A phenylalanine sits in a loop just beyond a glutamate-rich helix, a conspicuous aromatic ring in an acidic stretch of a Knr4/Smi1-like domain-containing protein from Paenibacillus. That protein is our target, and the binder is a nanobody. Every structure and binding effect described here is computed, and none is measured.

The target sequence: MWRIDHENKYKPLDLNIVGEVETTLGYKLPKSYIELLGIQNGGELQKNVIHCEKKTGTKSVCTGRFYPLEKVAINFQEHINIIEEQLAFSDHNRDIYQSYKMILPISVENHGYVCLDYRNSLTDPSVVYFYDEDLVDYYIASSFDDFLKKLFSLDLM

The starting nanobody: QVQLVESGGGSVQAGGSLRLSCAASGSTSSIRFMGWFRQAPGKEREGVAALFTRSGKTYYANSVKGRFTVSLDNAKNTVYLQMNSLKPEDTALYYCAARDYYEDVGGTRTSKYYWGQGTQVTVSA

The two are predicted to dock like this:
Amino acid sequence: MWRIDHENKYKPLDLNIVGEVETTLGYKLPKSYIELLGIQNGGELQKNVIHCEKKTGTKSVCTGRFYPLEKVAINFQEHINIIEEQLAFSDHNRDIYQSYKMILPISVENHGYVCLDYRNSLTDPSVVYFYDEDLVDYYIASSFDDFLKKLFSLDLM
Amino acid sequence: QVQLVESGGGSVQAGGSLRLSCAASGSTSSIRFMGWFRQAPGKEREGVAALFTRSGKTYYANSVKGRFTVSLDNAKNTVYLQMNSLKPEDTALYYCAARDYYEDVGGTRTSKYYWGQGTQVTVSA
């Protein structure tokens, strides 16, 4: 469920662009993700908190603002550019984090991103949380459907 | 708008030291990244050292690690590059760079880069 777009900032999803976006990205978008954007094409969720798995336990993160679908590919290219610039300063081989082109951000809060993780499947991604300053990702969910079931709100506490 | 002004370049003998400064002015509160790049004649510009302004995390190119130190003085909005044990291959035009991020109302994520004019560093054998 979305926080209502009272200012009409997000144009309705044009289902005709889904195939074009998938072709540009090289990845299949989850049906449940497209259905969610069909209700409102971007913005913030009412239940906007989720746990991610870290080495030392779990952490709560905010899902932030979801991109409208027509911005996803452009924002991905900018995301890639930012990562590549940071990798230019690495103490390590540039190959240490080569998988960033398979981790598609779909929302942002500061320097953290909810991402569709295509590292194991071009069609059935898992969901991870990515921090761009640290170039690390943390597991959230096995699918976008599972991600939606795990959402909660601190306002209900 | 952000403006960057470099200083501290010059000529030194191999083994010497220089300290570069980059003073930032204008709308600096949104800056997330400040760093140093260099470009030798006929070569591509390369990253040298960078600092993320909120986390304080620093990064260095392998060719300068252990010899160069980047630091930030938040009170002066100034980033420094301390260059020790300089080598002739460090000869280049050194640029200060800053990057901010913003997201417009329609959801487009954009970053904008600001560049200084550069300061020349020449290291003789």

Residues are numbered sequentially along each chain, with no antibody numbering scheme. Each design mutates the current lead, meaning the best design so far, and is compared with it. All mutations are in the nanobody.

Is S111N, in the CDR3 loop, harmful or helpful? The starting nanobody cannot be placed reliably on the target, so S111 has no contacts to describe. Neither, the prediction suggests. The asparagine version is just as hard to place, and the starting sequence remains the current lead.

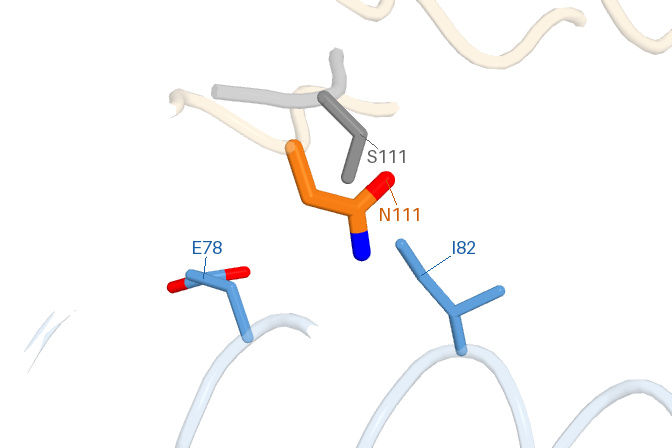
S111N beside the target's E78 and I82, with the old side chain gray, the new one orange and target residues blue. Dashes in these pictures mark polar contacts in a single prediction; the discussion ignores those that don't recur across predictions.

In which direction do Y101Q and G106D push predicted binding? Both are in CDR3, where neither original residue has a dependable position against the target. Upward, in the model, and this design becomes the current lead. The nanobody now has a defined placement, with Q101 grazing the target's I82, H111 and Y113, and D106 forming a salt bridge with the target's K71. That charge pair could anchor the loop, although the two mutations cannot be credited separately.

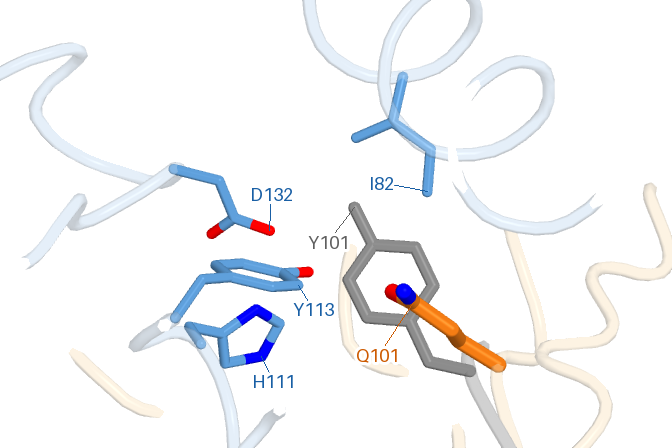
Y101Q with the target's I82, H111, Y113 and D132.

Is the S111Y variant predicted to bind better or worse than the current lead? S111 now makes hydrogen bonds to the target's E78, including one through the backbone. Worse, according to the model, so serine stays. The complex loses its reliable placement, perhaps because a tyrosine ring is too bulky this close to the target's helix.

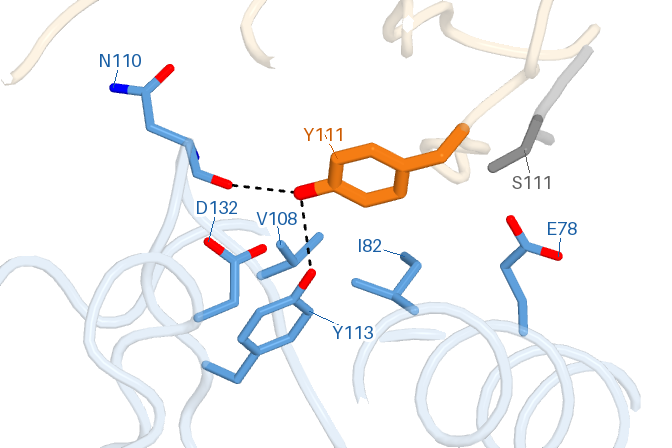
S111Y with the target's E78, I82, V108, N110, Y113 and D132.

Is modelled binding diminished when R32T and R99Y are made together? R32, in CDR1, rests against the target's H111, while R99, in CDR3, lies on the target's I82 and forms a salt bridge with its E85. Yes, predicted binding falls sharply, and both mutations are dropped. No trustworthy arrangement remains. Removing two positive charges that face an acidic surface is a plausible cause, but the share of each is unknown.

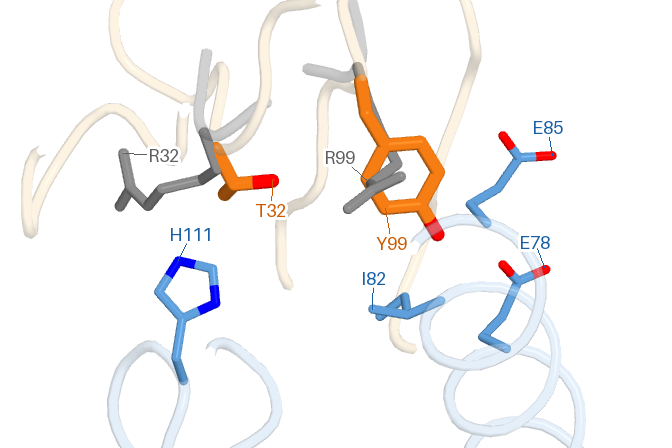
R99Y and R32T with the target's E78, I82, E85 and H111.

Is the CDR3 pair R99P and T108A harmful or helpful? R99 holds the target's I82 and E85, and T108 hydrogen-bonds to the target's K71. Very harmful, the computation suggests, and the current lead stands. The model cannot settle on a complex. Proline removes a charge and constrains the backbone, while alanine removes a hydroxyl, so either could contribute.

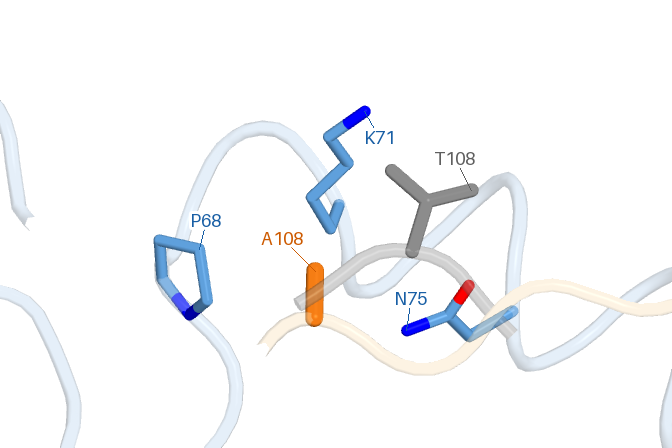
T108A with the target's P68, K71 and N75.

Which way do T110R and Y113Q, both in CDR3, move computed binding? T110 only brushes the target's E78, while the nanobody's Y113 lies against the target's E85 and hydrogen-bonds to it. Nowhere; predicted binding stays put, and neither mutation is kept. R110 finds no consistent partner, but Q113 preserves the hydrogen bond, suggesting that the ring is dispensable. Elsewhere, R32 gains a salt bridge with the target's D132, while R109 leaves the target's V108 and S111 loses its backbone bond to the target's E78.

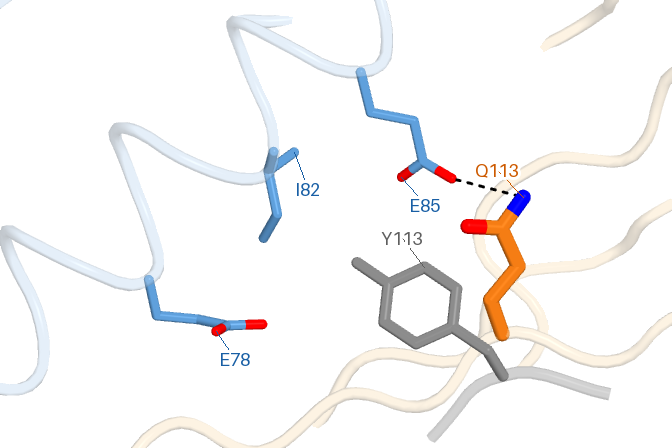
Y113Q with the target's E78, I82 and E85.

Would a variant with R99M alone be expected to bind better or worse than the current lead? The arginine offers both its hydrocarbon stem to the target's I82 and its charge to the target's E85. Worse, by prediction, and R99 stays. The nanobody's placement becomes uncertain. Methionine is long and flexible but neutral, so the positive charge probably matters, which also fits the designs carrying tyrosine or proline here.

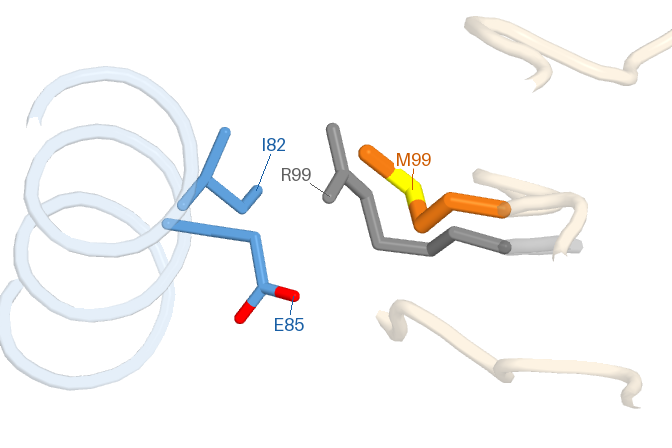
R99M with the target's I82 and E85.

Is predicted binding diminished by Q101E with Y113R? Q101 lightly contacts the target's I82, H111 and Y113, and the nanobody's own Y113 leans on the target's E85 with a hydrogen bond. No, modelled binding is about the same, and the current lead is unchanged. R113 lies against the target's E85 and forms a salt bridge with it, but E101 has no lasting contact and S111 loses its backbone bond to the target's E78. Gains and losses may cancel.

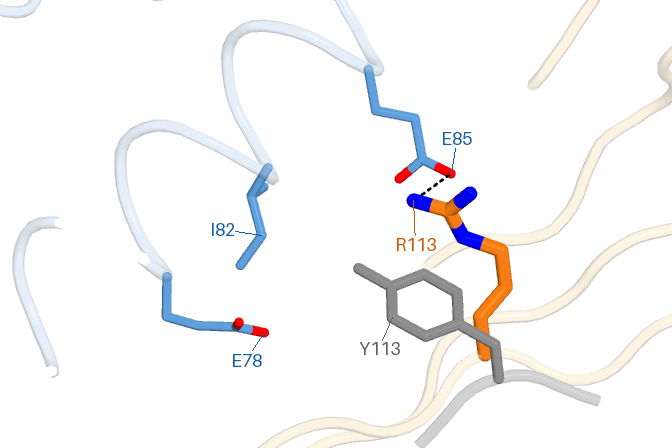
Y113R with the target's E78, I82 and E85.

Is G107M, in CDR3, harmful or helpful? The glycine contributes only a backbone hydrogen bond to the target's N75. Helpful, the prediction indicates, and M107 joins the current lead. The bond survives, and the new side chain settles against the target's R65, Y67 and P68, probably covering surface that glycine leaves bare. The nanobody's S55, R99 and D106 add contacts with the target's E133, E85 and K71 respectively, although its K57 loses a salt bridge with the target's D134.

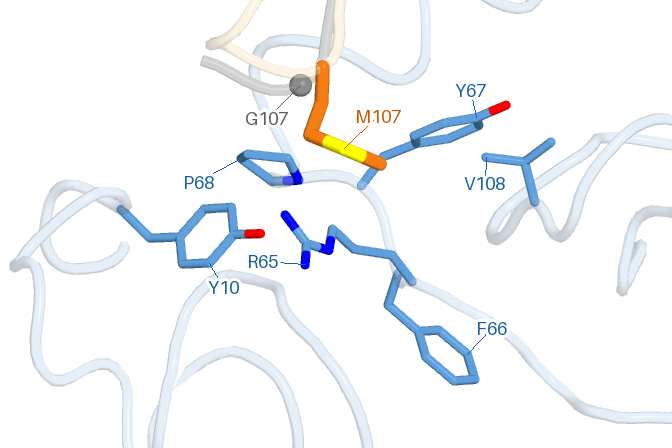
G107M with the target's Y10, R65, F66, Y67, P68 and V108.

In which direction does R109Y push predicted binding? This CDR3 arginine lies against the target's Y67, N75 and Y113, hydrogen-bonding to that N75 through the backbone and also to that Y113. Steeply downward, in the model, so the mutation is discarded. No dependable complex emerges. A broad, rigid ring may not fit where a flexible chain threads among several neighbors.

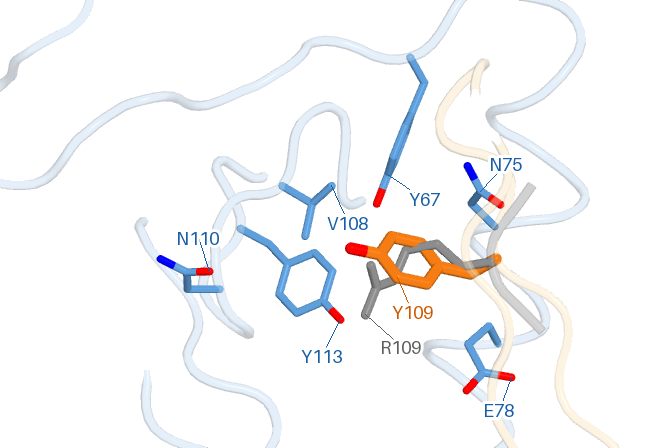
R109Y with the target's Y67, N75, E78, V108, N110 and Y113.

Is a variant with E103D and T110S predicted to bind better or worse than the current lead? These CDR3 residues only skim the target, E103 at V108 and T110 at E78. Much worse, by the computation, and both are left behind. The shorter side chains make the same faint contacts, and the nanobody's F33 loses touch with the target's E85. These small contact changes do not explain so large a drop.

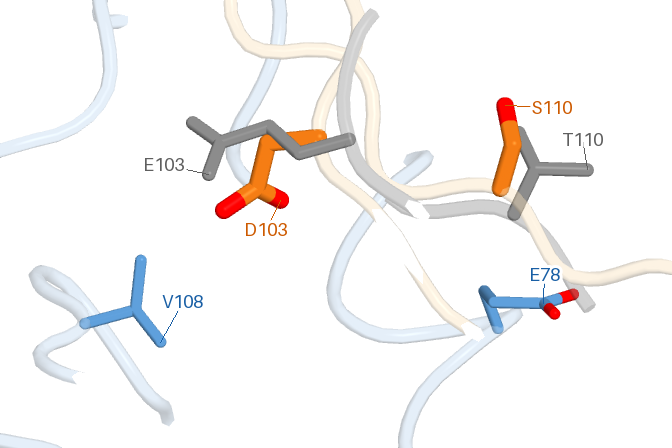
E103D and T110S with the target's E78 and V108.

Is modelled binding diminished in the F52I variant? F52, in CDR2, presses against the target's Q86 and E133. Yes, computed binding is weaker, so phenylalanine stays. Isoleucine reaches only the target's E133, and the nanobody's S55 loses its hydrogen bonds to that residue, though Q101 gains contact with the target's I82. The flat ring seems to span this spot better than a branched chain.

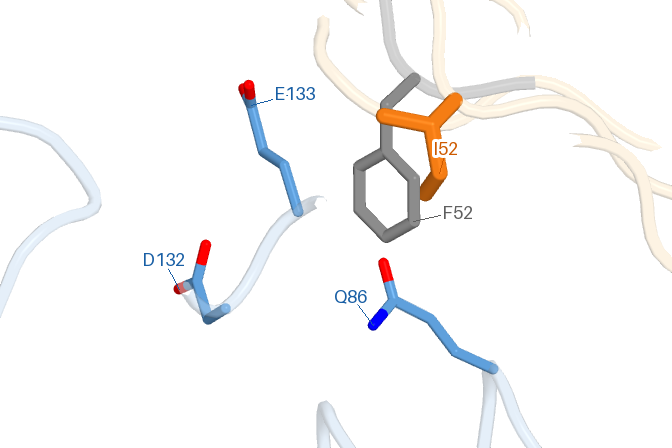
F52I with the target's Q86, D132 and E133.

Is R54L harmful or helpful? This CDR2 arginine rests on the target's E133. Harmful, the model suggests, and it is not kept. Leucine merely grazes the target's N110, H111 and E133. The nanobody's K57 regains its salt bridge with the target's D134, while R99 loses packing against the target's E85. A long, positive side chain probably suits this acidic loop even without a salt bridge of its own.

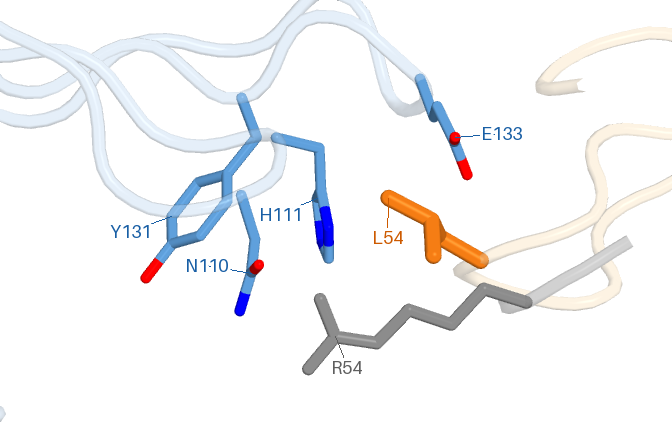
R54L with the target's N110, H111, Y131 and E133.

Where do F52W and E103G send computed binding? F52 spans the target's Q86 and E133, and E103 just reaches the target's V108. Far downward, by prediction, leaving the current lead in place. The complex can no longer be modelled with confidence. Tryptophan may crowd the interface, or glycine may loosen CDR3, and this design cannot tell the two apart.

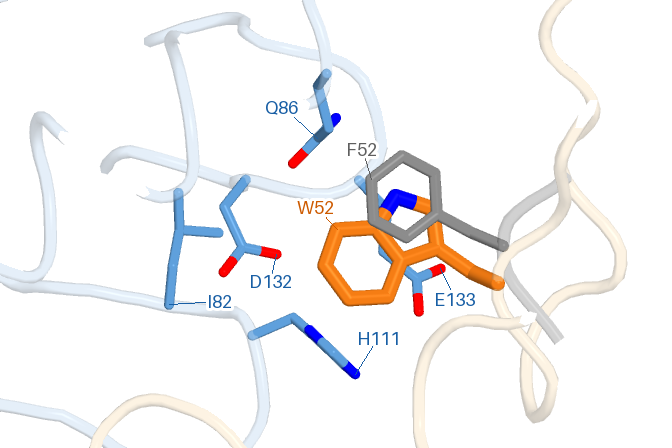
F52W with the target's I82, Q86, H111, D132 and E133.

Would a variant with Y59R and Y113R be expected to bind better or worse than the current lead? Y59, in CDR2, lies against the target's Q86 and F89 and hydrogen-bonds to the backbone of its E133, while the nanobody's Y113 still engages the target's E85. Better, the computation says, and both are carried forward. R59 keeps the F89 contact and the backbone bond and now hydrogen-bonds to the target's Q86, while R113 forms a salt bridge with the target's E85. The nanobody's G47 pairs backbones with the target's A88, and K57 engages the target's E133 and D134, though S55 loses a backbone bond. Added positive charge plausibly suits this acidic face, but neither mutation is tested alone.

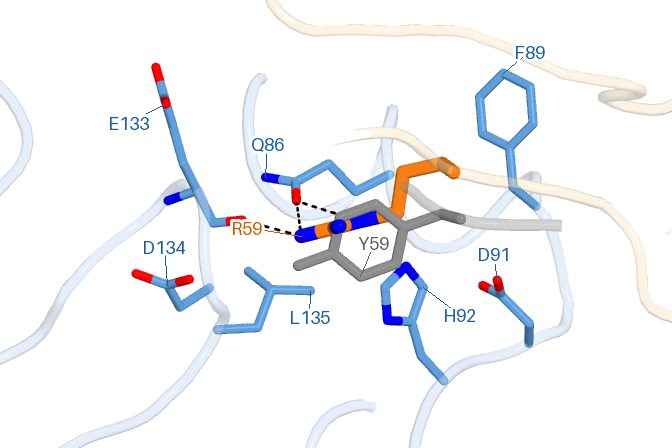
Y59R with the target's Q86, F89, D91, H92, E133, D134 and L135.

Is computed binding diminished by E103W with M107Y? In the current lead, E103 forms a salt bridge with the target's R65, and M107 lies along the target's R65 through P68, with a backbone bond to its N75. Yes, predicted binding is greatly diminished, and neither mutation stays. W103 rests on the target's V108, while Y107 shifts to the target's K9 and Y10, giving up methionine's contacts. R32 also loses its bonds to the target's H111, D132 and E133. Two large rings may be more than this region can accommodate.

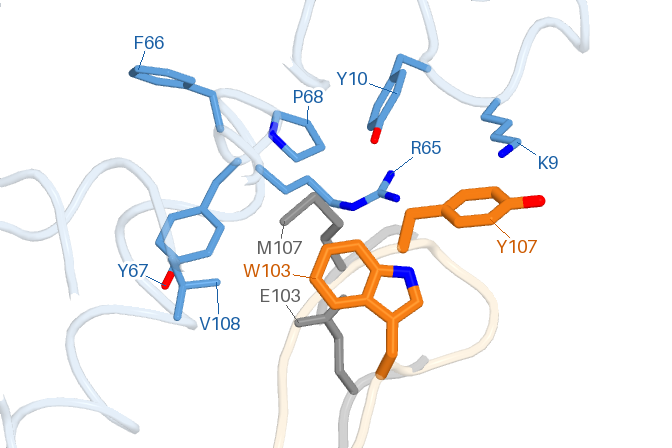
M107Y and E103W with the target's K9, Y10, R65, F66, Y67, P68 and V108.

Is E103Y alone harmful or helpful? The glutamate's contribution is its salt bridge with the target's R65. Helpful, by prediction, and this becomes the current lead. Y103 fits against the target's Y67 and V108 and hydrogen-bonds to that Y67, which seems to outweigh the lost charge pair. R109 gains contact with the target's E78 and a salt bridge with its D132, while R32 loses its bonds to the target's H111 and D132, and K57 leaves the target's E133.

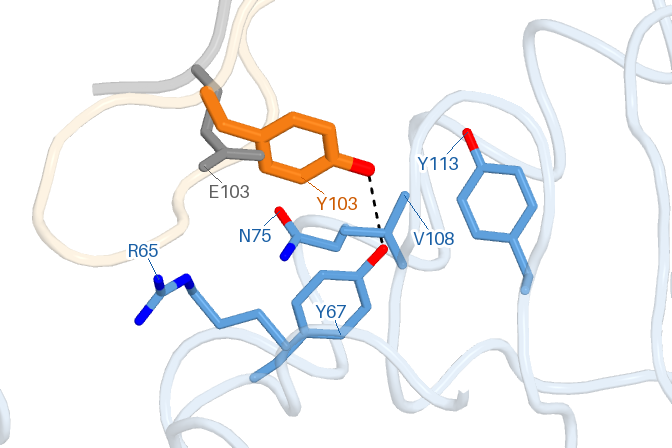
E103Y with the target's R65, Y67, N75, V108 and Y113.

In which direction do R109L and S111A push predicted binding? R109 contacts the target's N75, E78, Y113 and D132, while S111 now only brushes the target's E78. Nowhere, in the model, so the current lead is retained. L109 keeps the backbone bond to the target's N75 and still lies against its N75 and E78, and A111 stays in light contact with that E78. Losing the bonds to the target's Y113 and D132 costs little here, suggesting that fit matters more than charge at the nanobody's position 109.

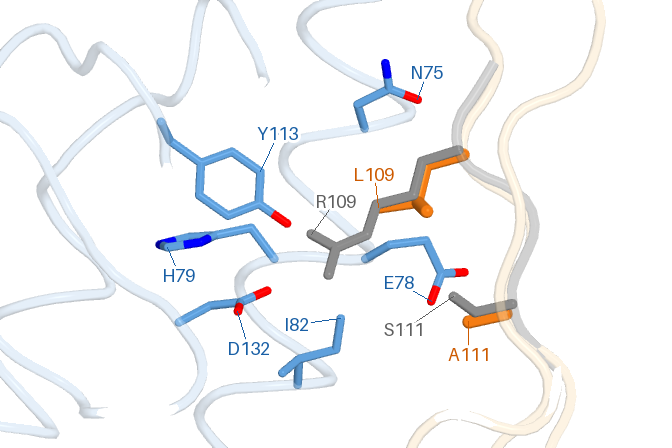
R109L and S111A with the target's N75, E78, H79, I82, Y113 and D132.

The best design overall carries Y59R, Y101Q, E103Y, G106D, G107M and Y113R. It is predicted to bind far better than the starting nanobody, with a confidently modelled interface.

Its sequence: QVQLVESGGGSVQAGGSLRLSCAASGSTSSIRFMGWFRQAPGKEREGVAALFTRSGKTRYANSVKGRFTVSLDNAKNTVYLQMNSLKPEDTALYYCAARDQYYDVDMTRTSKRYWGQGTQVTVSA

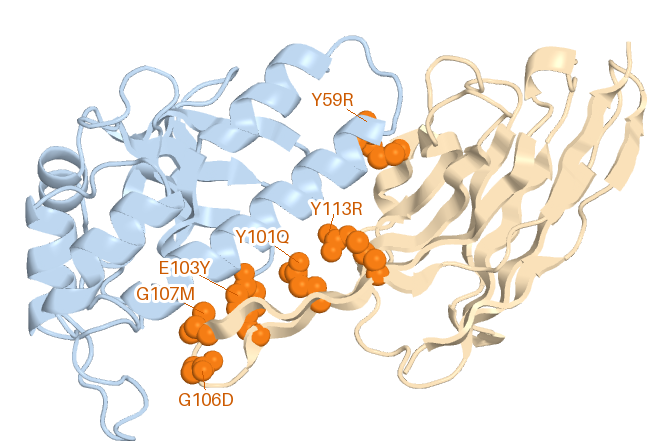
The whole final complex, with the target pale blue, the nanobody pale orange and side chains that differ from the start as orange spheres.

What does this target want from a binder? The predictions favor positive side chains along its acidic face. R99 and R113 pair with the target's E85, R113 also with its E78, K57 with its D134 and R59 with its D91, and arginine is also preferred to leucine at the nanobody's position 54. The target's K71 takes the opposite charge from D106, along with a hydrogen bond from T108.

The predictions also favor well-fitted nonpolar contact. The target's loop phenylalanine, F89, is surrounded by the nanobody's F33, F37, A50 and R59, while G47 and N62 bond to the target's backbone on either side. Around the target's Y67, the favored residues are a flexible methionine at nanobody position 107 and a tyrosine at 103. Position 109 accepts arginine or leucine, each keeping a backbone bond to the target's N75, and position 52 does best with phenylalanine among the residues tried.

The changes to avoid, on these predictions, are removing the charge of the nanobody's R99 or R54, trading F52 for isoleucine, and putting tyrosine at 109 or 111. The pairs E103W with M107Y, F52W with E103G, and E103D with T110S also fare badly in the model, the last a reminder that even conservative mutations at lightly contacting positions can be costly.